Interviewer: The target is a DUF2442 domain-containing protein from Pseudomonadota: MPPWKALELDWEVVEARVLAHGVFKVKFADGLEGVVRFAPSAYRGVFAKLRDPAEFNKLYVNDYFVTWPGELDLAPDAMHHFIKESGEWLLQ

The starting antibody Fv, numbered sequentially along each chain: VH: DVQLKQSGSSLVQPSQSLSVTCTVSGFYLRFYRVHWVRQSPGKGLEWLGVIRRDGRTKYNAAFISRLSITKDNSKSQVFFKMNSLQARDTAIYYCARSHTAYGAGLYSEYWGQGTSVTVSS VL: DIQVTQTPSSLSASLGGKVTITCKTSQDIYDGLAWYQHKPGKGPRLLIHYSDTLQPGIPSRFSGSGSGRDYSFSISNLEPEDIATYYCLQDYSLYTFGGGTKLEIK

Co-folded model of the target and the binder:
């Protein structure tokens, strides 16, 4: 088994909760918590539909990923990295 | 440390099948999407398909009837199979890991070295 | 399916000059467009994503712009290393490459 497969997955998302349109709180398996914020510029490409608050509010956790219907998700390793570095991740 | 290593070049007879294995390291395959792309003299770059985190696939409509992408997360391997090859399928085939750093749609560019496939006439 | 029309199919330009390549899509893609450089013997290299955002390490002489269905990519101060084929890619709904533009430097 490759060594990186045996590593603890610190950045697995275990909980996520919408705080406001474009803003959610997340908790990781290692206990890290933080906030993710969508800047207006983040509503591009596959994320364009989330400009509608009703669509944004459909956020849920699926197999350790923050997810929206339509298989739209955010990479938890990137999310963990930026929250660890600065307490939040501002998507632009 | 992120690498995608592809099985070697092959010569395929018309109507036969192509199989390419993409072996990954430096990341957990179960958390990323892997795409297959080919480059041919006649059409340049073409997206062929993607296997998602959960193992479900999406295929280019032009290839859906003869293309199968599967994976084994425990072996860190993605398997590409294309049936019924013809001369026009002569190309370099690539696997590539999908984007992760900022929002969906951002590209995190890790590509395999390519597998040259020649379909004999 | 989203169609992508890339023009021109080939370009010839002088060192130090500027070239512009365009991609048009059959529907709005909300800036879900990337630009790739492809050289013989190498895998594709991502230059720009989200229409105008440079990848880390890519020189600022590469640029992109556009919105909706109309997107442009430019290279200024052309250098010999820019000899390549360039492709746009829409990733809004599945994935579609443009037909490519071969760039030669005379």
């Amino acid at each position: 088994m490759p060594p990186w497969k045996a590593l603890e997955l610190d950045w697995e998302v275990v909980e996520a909760r919408v705080l406001a349109h474009g803003v959610f709180k997340v908790k990781f398996a290692d206990g890290l918590e933080g906030v993710v914020r969508f800047a207006p510029s983040a509503y591009r490409g596959v994320f364009a539909k989330l400009r509608d608050p009703a669509e944004f509010n459909k956020l849920y956790v699926n197999d350790y990923f923050v997810t929206w219907p339509g298989e739209l998700d955010l990479a938890p390793d990137a999310m963990h990295h930026f929250i660890k570095e600065s307490g939040e991740w501002l998507l632009q | 440390d992120v690498q995608l290593k592809q099985s070697g070049s092959s010569l395929v007879q018309p109507s036969q099948s192509l199989s390419v294995t993409c072996t990954v390291s430096g990341f957990y395959l179960r958390f990323y999407r892997v795409h297959w792309v080919r480059q041919s003299p006649g059409k340049g770059l073409e997206w062929l398909g993607v296997i998602r985190r959960d193992g479900r696939t999406k295929y280019n409509a032009a290839f859906i009837s003869r293309l199968s992408i599967t994976k084994d997360n425990s072996k860190s391997q993605v398997f590409f199979k294309m049936n019924s090859l013809q001369a026009r399928d002569t190309a370099i085939y690539y696997c590539a890991r999908s984007h992760t750093a900022y929002g969906a749609g951002l590209y995190s560019e890790y590509w395999g070295q390519g597998t040259s496939v020649t379909v004999s006439s | 399916d989203i169609q992508v029309t890339q023009t021109p199919s080939s370009l010839s330009a002088s060192l130090g000059g500027k070239v512009t390549i365009t991609c048009k899509t059959s529907q709005d893609i909300y800036d879900g467009l990337a630009w790739y450089q492809h050289k013989p013997g190498k895998g594709p290299r991502l230059l720009i994503h989200y229409s105008d955002t440079l990848q880390p390490g890519i020189p600022s002489r590469f640029s992109g712009s556009g919105s909706g269905r109309d997107y442009s990519f430019s290279i200024s101060n052309l250098e010999p290393e820019d000899i390549a084929t360039y492709y746009c890619l829409q990733d809004y709904s599945l994935y579609t490459f443009g037909g490519g533009t071969k760039l030669e430097i005379k």

Designer: All structures and binding changes here are computed predictions, not measurements.

Interviewer: The first step takes heavy Arg52 to Tyr and heavy Arg56 to Asn. Is that a predicted improvement over the start?

Designer: Yes, a predicted improvement, and it becomes the current lead. Both arginines formed salt bridges with target Glu71. Now Tyr52 lies against that glutamate and Asn56 hydrogen-bonds to it, so neutral partners seem to serve it well.

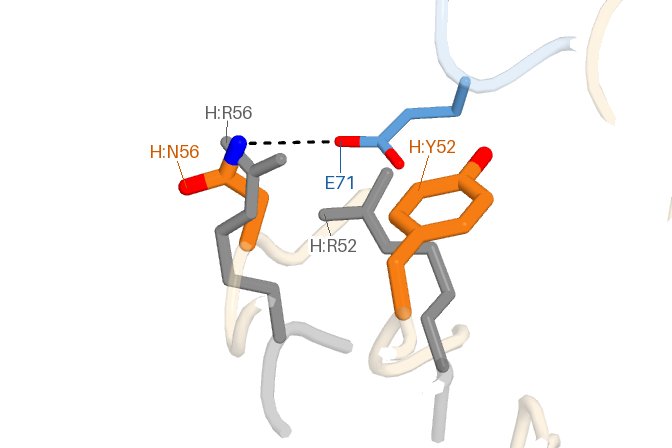
Heavy Arg52 to Tyr and Arg56 to Asn beside target Glu71, with old side chains gray, new ones orange and target residues blue. The close-ups each come from a single predicted structure, whose polar contacts are dashed; the text goes by what most predictions agree on, which may be fewer bonds.

Interviewer: I'm tempted to drop heavy Tyr28 to Val, heavy Leu106 to Ile and light Tyr92 to His. Would I miss a better binder?

Designer: No, drop them; predicted binding declines sharply. Tyr28 has no stable contact in this lead, and valine only grazes target Pro3. His92 adds a hydrogen bond to target Gly45's backbone. But Ile106, in CDR-H3, loses leucine's contacts with target Ala78 and Phe82, which may be the cost.

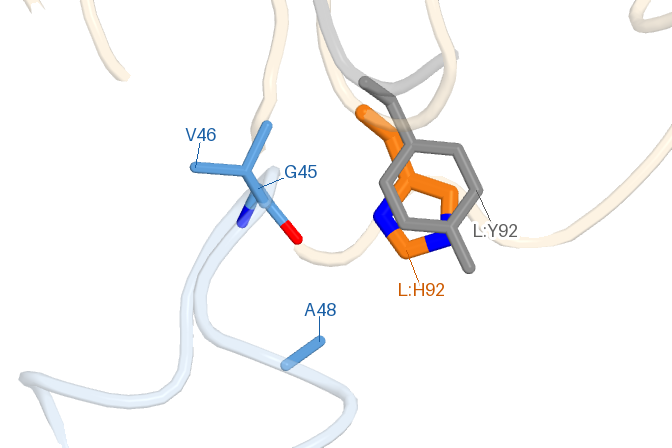
Light Tyr92 to His, with target Gly45, Val46 and Ala48.

Interviewer: Can you tell me whether heavy Arg33 to Gly with heavy Thr100 to Ser damages the interface?

Designer: Yes, predicted binding suffers badly. Glycine gives up a salt bridge to target Asp73 and a hydrogen bond to Glu71's backbone. Thr100 sat against target Phe65 and Asp73 through Ala75, whereas serine just brushes Ala75. The binder shifts, perhaps because two interface side chains shrink at once.

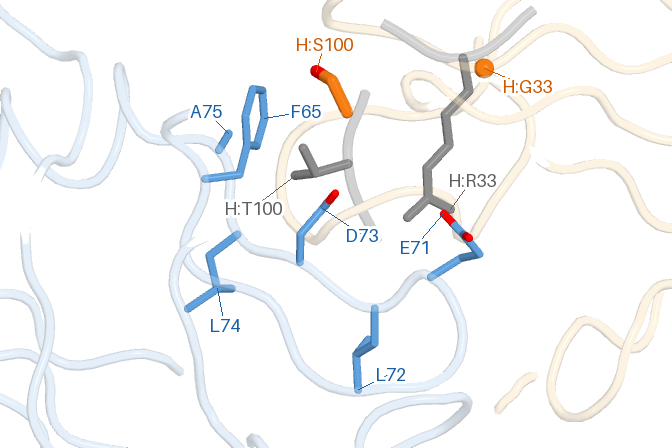
Heavy Thr100 to Ser and Arg33 to Gly, with target Phe65 and Glu71 through Ala75.

Interviewer: Is binding better after heavy Arg33 to Lys and heavy Tyr52 to His, or not?

Designer: Not. It's predicted to be worse. Lysine keeps the charge but neither of arginine's bonds, so positive charge alone doesn't appear to secure them. His52 gains a hydrogen bond to target Glu71, but the binder shifts, and heavy Tyr102 loses one to target Gln92's backbone.

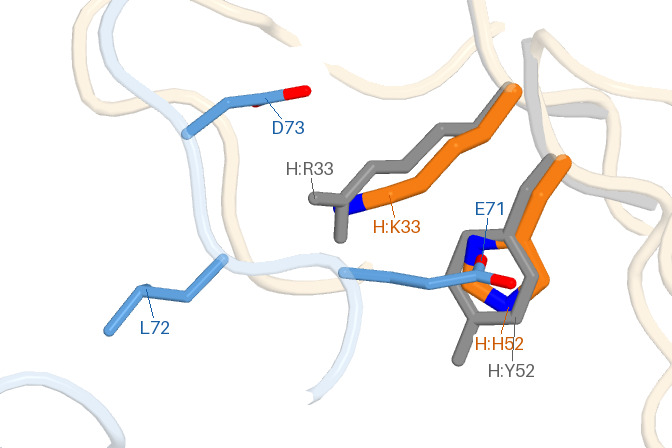
Heavy Arg33 to Lys and Tyr52 to His, with target Glu71, Leu72 and Asp73.

Interviewer: Does heavy Thr100 to Pro with light Tyr50 to Phe improve on the current lead?

Designer: Yes, it's a predicted improvement, and both carry forward. Of threonine's partners, proline keeps only target Asp73, though its ring may stiffen CDR-H3. Phe50 still rests on target Arg44 and adds Phe47, plausibly a better neighbour for a ring without a hydroxyl. Light Asp52 also gains a salt bridge to Arg44.

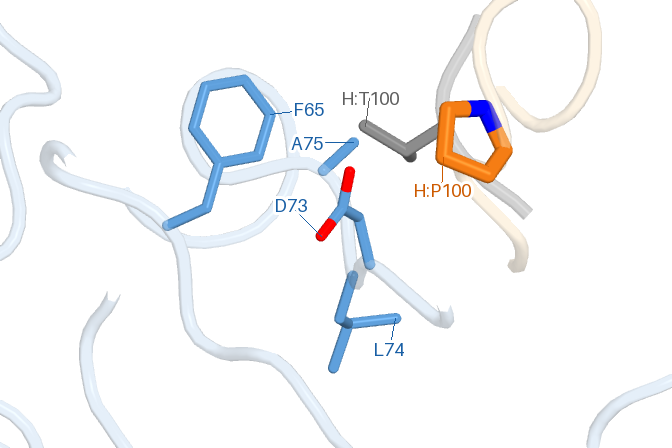
Heavy Thr100 to Pro, with target Phe65, Asp73, Leu74 and Ala75.

Interviewer: Would skipping heavy Phe31 to His, heavy His99 to Leu and light Tyr92 to Asp mean missing a better binder?

Designer: No, predicted binding falls steeply. Phe31, in CDR-H1, lies on a hydrophobic patch of target Leu9, Trp11, Tyr64 and Phe65. Histidine loses Tyr64 and hydrogen-bonds to target Glu12, but may be too polar for the patch. Leu99 loses contact with target Ala75, Asp92 stays on target Gly45, and the binder shifts.

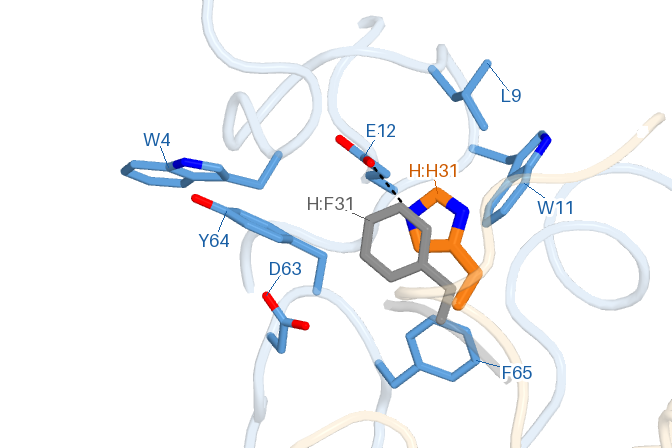
Heavy Phe31 to His, with target Leu9, Trp11, Glu12, Tyr64 and Phe65.

Interviewer: Does heavy Phe31 to Met with light Gly32 to Phe harm the interface?

Designer: Yes, it's predicted to be far worse, with no reliable binding arrangement to read contacts from. Methionine removes the flat ring from that patch, while phenylalanine adds bulk where glycine skimmed target Gly45. Either could be responsible.

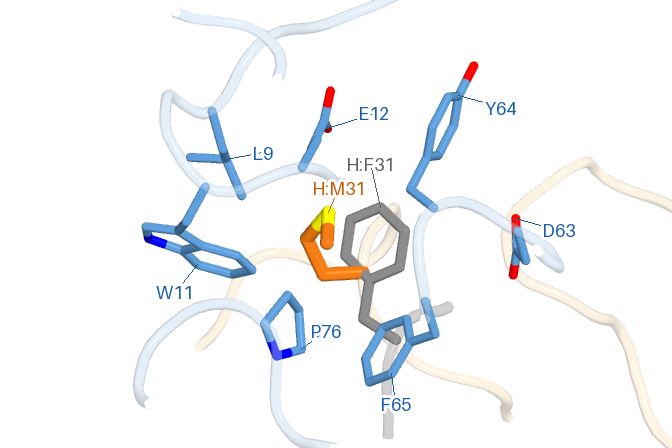
Heavy Phe31 to Met, with target Leu9, Trp11, Tyr64 and Phe65.

Interviewer: Is binding better after heavy Ala101 to Thr and light Gly32 to Tyr?

Designer: No, much worse in the prediction, and again the binder can't be placed with confidence. Ala101 only grazed target Ala75. Both variants with a ring at light 32 behave this way, suggesting little room beside target Gly45, though neither changes that position alone.

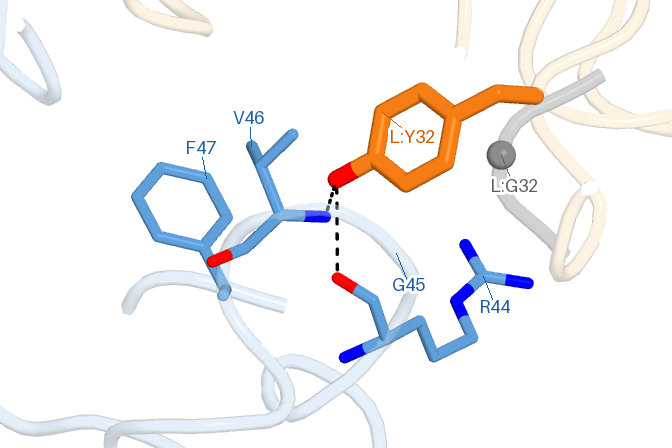
Light Gly32 to Tyr, with target Arg44 through Phe47.

Interviewer: Are heavy Phe31 to Tyr, Arg33 to Asp and Asp54 to Thr together an improvement?

Designer: Yes, predicted binding improves, and this becomes the current lead. Tyr31 loses target Tyr64 but keeps Leu9, Trp11 and Phe65 while hydrogen-bonding to Glu12. Thr54 replaces a like charge beside target Glu71 with a hydrogen bond. Asp33 trades arginine's bonds for a negative charge near target Asp73, which looks unfavorable. So Arg33 is dispensable here, but the other replacements may be carrying the aspartate.

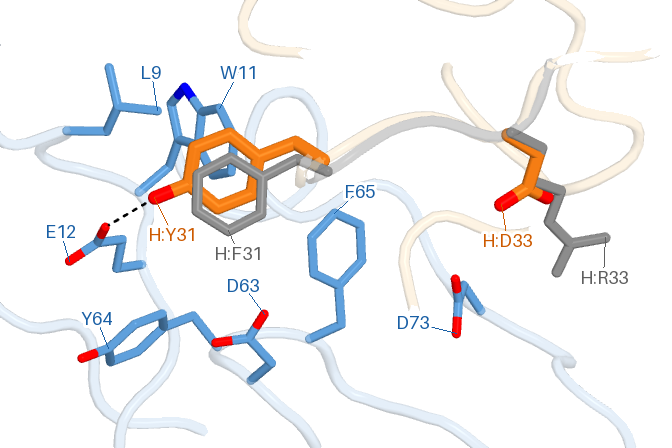
Heavy Phe31 to Tyr and Arg33 to Asp, with target Leu9, Trp11, Glu12, Phe65 and Asp73.

Interviewer: Suppose I leave out heavy Tyr28 to Pro with heavy Tyr52 to Glu. Do I miss a better binder?

Designer: No, leave it out; predicted binding drops a long way. In this lead, Tyr28 hydrogen-bonds to the backbone of target Trp4, Lys5 and Ala6 and lies against Trp4, Lys5 and Leu9. Proline merely brushes target Glu8. Glu52 also puts a negative charge against target Glu71, probably repelling it.

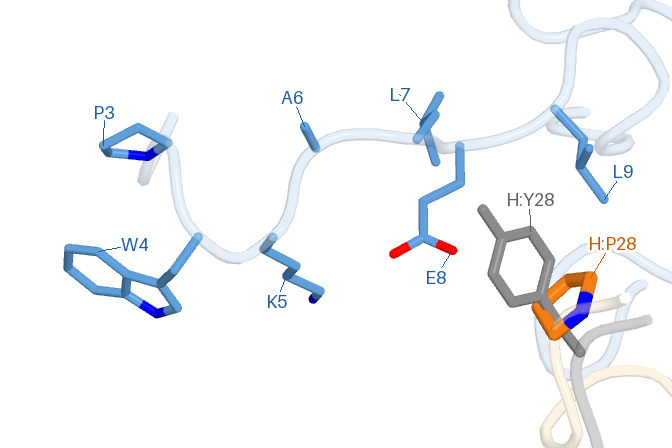
Heavy Tyr28 to Pro, with target Pro3 through Leu9.

Interviewer: Would heavy Tyr28 to Met, light Asp91 to Glu and light Tyr92 to Asp damage the interface?

Designer: Yes, binding likely suffers in the prediction. Methionine has neither ring nor hydroxyl and keeps no stable hold on the target's N-terminal stretch. In CDR-L3, position 91 hardly reaches target Val46 either way, and Asp92 loosens the contact with target Gly45.

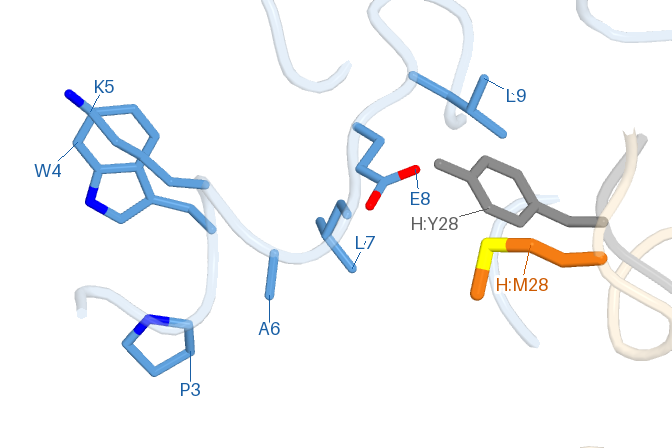
Heavy Tyr28 to Met, with target Pro3 through Leu9.

Interviewer: After heavy Phe27 to Leu and heavy Asn56 to Arg, is binding better or not?

Designer: Not better; it's predicted to be about the same, so the current lead stays. Leu27 loses only a glancing contact with target Trp4. Arg56 turns the hydrogen bond with target Glu71 into a salt bridge, so either kind of partner seems acceptable there.

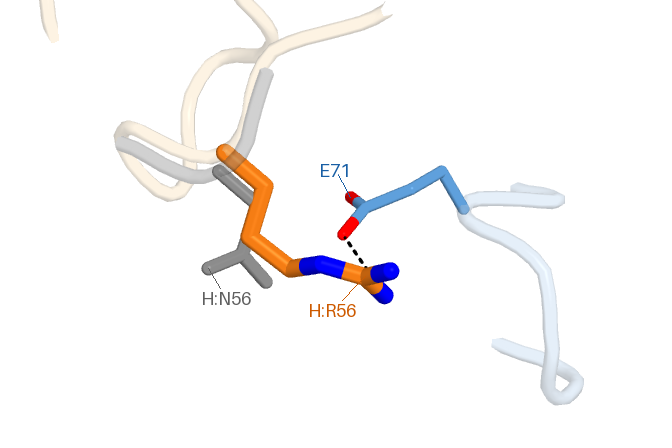
Heavy Asn56 to Arg, with target Glu71.

Interviewer: Is the variant with heavy Gly26 to Thr, heavy Tyr31 to Val and light Asp31 to Ser an improvement?

Designer: No, it's a predicted setback. Val31 keeps target Trp11 and Phe65 but loses Leu9 and Glu12, probably being too short. Light Ser31 lets go of target Arg44, and Thr26 loses a faint contact with target Trp4. Heavy Arg30's salt bridge to target Asp63 also goes.

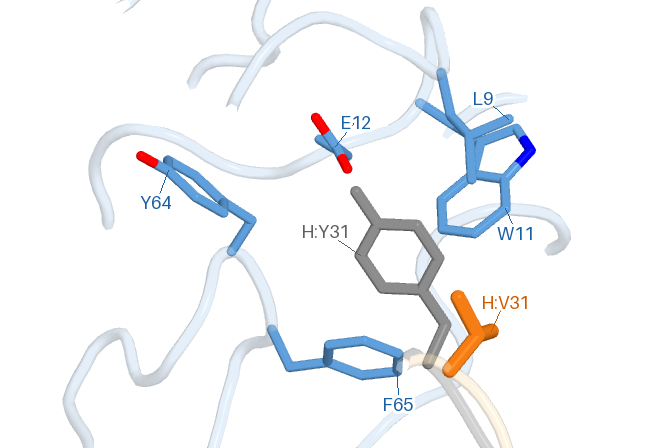
Heavy Tyr31 to Val, with target Leu9, Trp11, Glu12 and Phe65.

Interviewer: If I drop heavy Tyr28 to Trp, heavy Tyr31 to Asn and light Thr53 to Glu, am I missing a better binder?

Designer: No, predicted binding declines severely, and no trustworthy arrangement emerges. Thr53 was only at the fringe of target Arg44, so I suspect the loss of both CDR-H1 tyrosines. Tryptophan lacks the hydroxyl, and asparagine offers little to a hydrophobic patch.

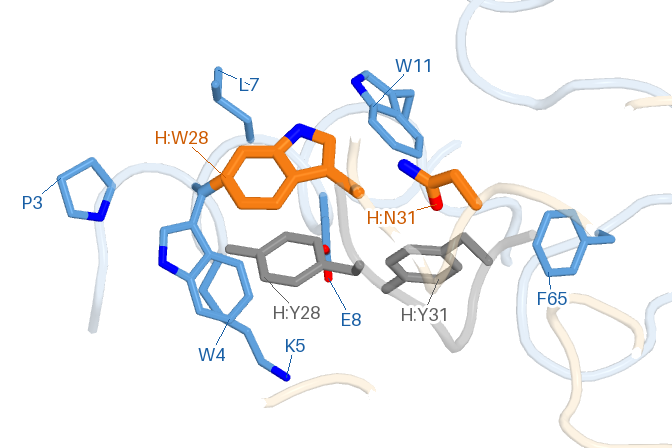
Heavy Tyr31 to Asn and Tyr28 to Trp, with target Trp4, Lys5, Trp11 and Phe65.

Interviewer: Do heavy Tyr31 to Phe, heavy Leu106 to Gly and light Phe50 to Tyr hurt the interface?

Designer: Yes, binding is expected to suffer. Phe31 regains target Tyr64 but loses the Glu12 hydrogen bond. Gly106 leaves target Ala78, and both light Tyr50 and heavy Tyr102 lose target Phe47. With losses so scattered, no single replacement can be blamed.

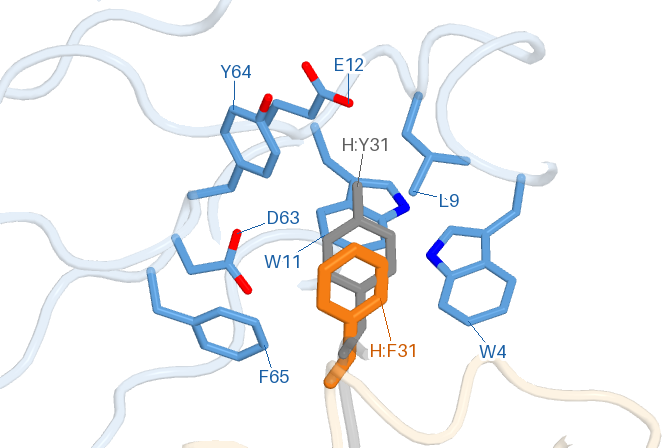
Heavy Tyr31 to Phe, with target Leu9, Trp11, Glu12, Tyr64 and Phe65.

Interviewer: Which design is best overall?

Designer: The one from step nine, predicted to bind far better than the start, with a confident interface. It carries heavy Tyr31, Asp33, Tyr52, Thr54, Asn56 and Pro100, plus light Phe50: VH: DVQLKQSGSSLVQPSQSLSVTCTVSGFYLRYYDVHWVRQSPGKGLEWLGVIYRTGNTKYNAAFISRLSITKDNSKSQVFFKMNSLQARDTAIYYCARSHPAYGAGLYSEYWGQGTSVTVSS VL: DIQVTQTPSSLSASLGGKVTITCKTSQDIYDGLAWYQHKPGKGPRLLIHFSDTLQPGIPSRFSGSGSGRDYSFSISNLEPEDIATYYCLQDYSLYTFGGGTKLEIK

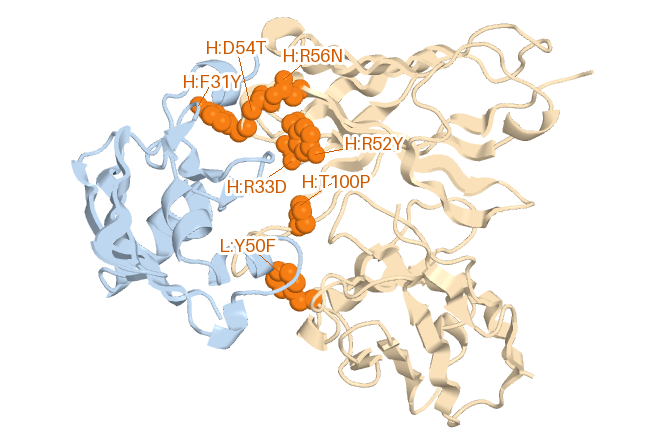
The whole final complex, with the target pale blue, the binder pale orange and side chains that differ from the start as orange spheres.

Interviewer: What does this target want from a binder?

Designer: Replacements always came in groups, so this is inference. The predictions favor tyrosine at heavy 28 for the target's N-terminal backbone, and a large ring, preferably tyrosine, at heavy 31 for target Leu9, Trp11 and Phe65. Around target Glu71 they favor Tyr52 and hydrogen-bonding partners at heavy 54 and 56, while heavy Arg30 and Arg53 pair with target Asp63 and Asp73.

In CDR-H3, they favor Pro100, with Tyr102 against target Phe47, Leu74, Trp89 and Leu91, and Leu106 on target Ala78. On the light chain, Phe50 covers target Arg44 and Phe47, Asp52 pairs with Arg44, and Tyr30 and Tyr92 meet target Gly45.

They argue against acids beside target Glu71, rings at light 32, and small or strongly polar side chains at heavy 31.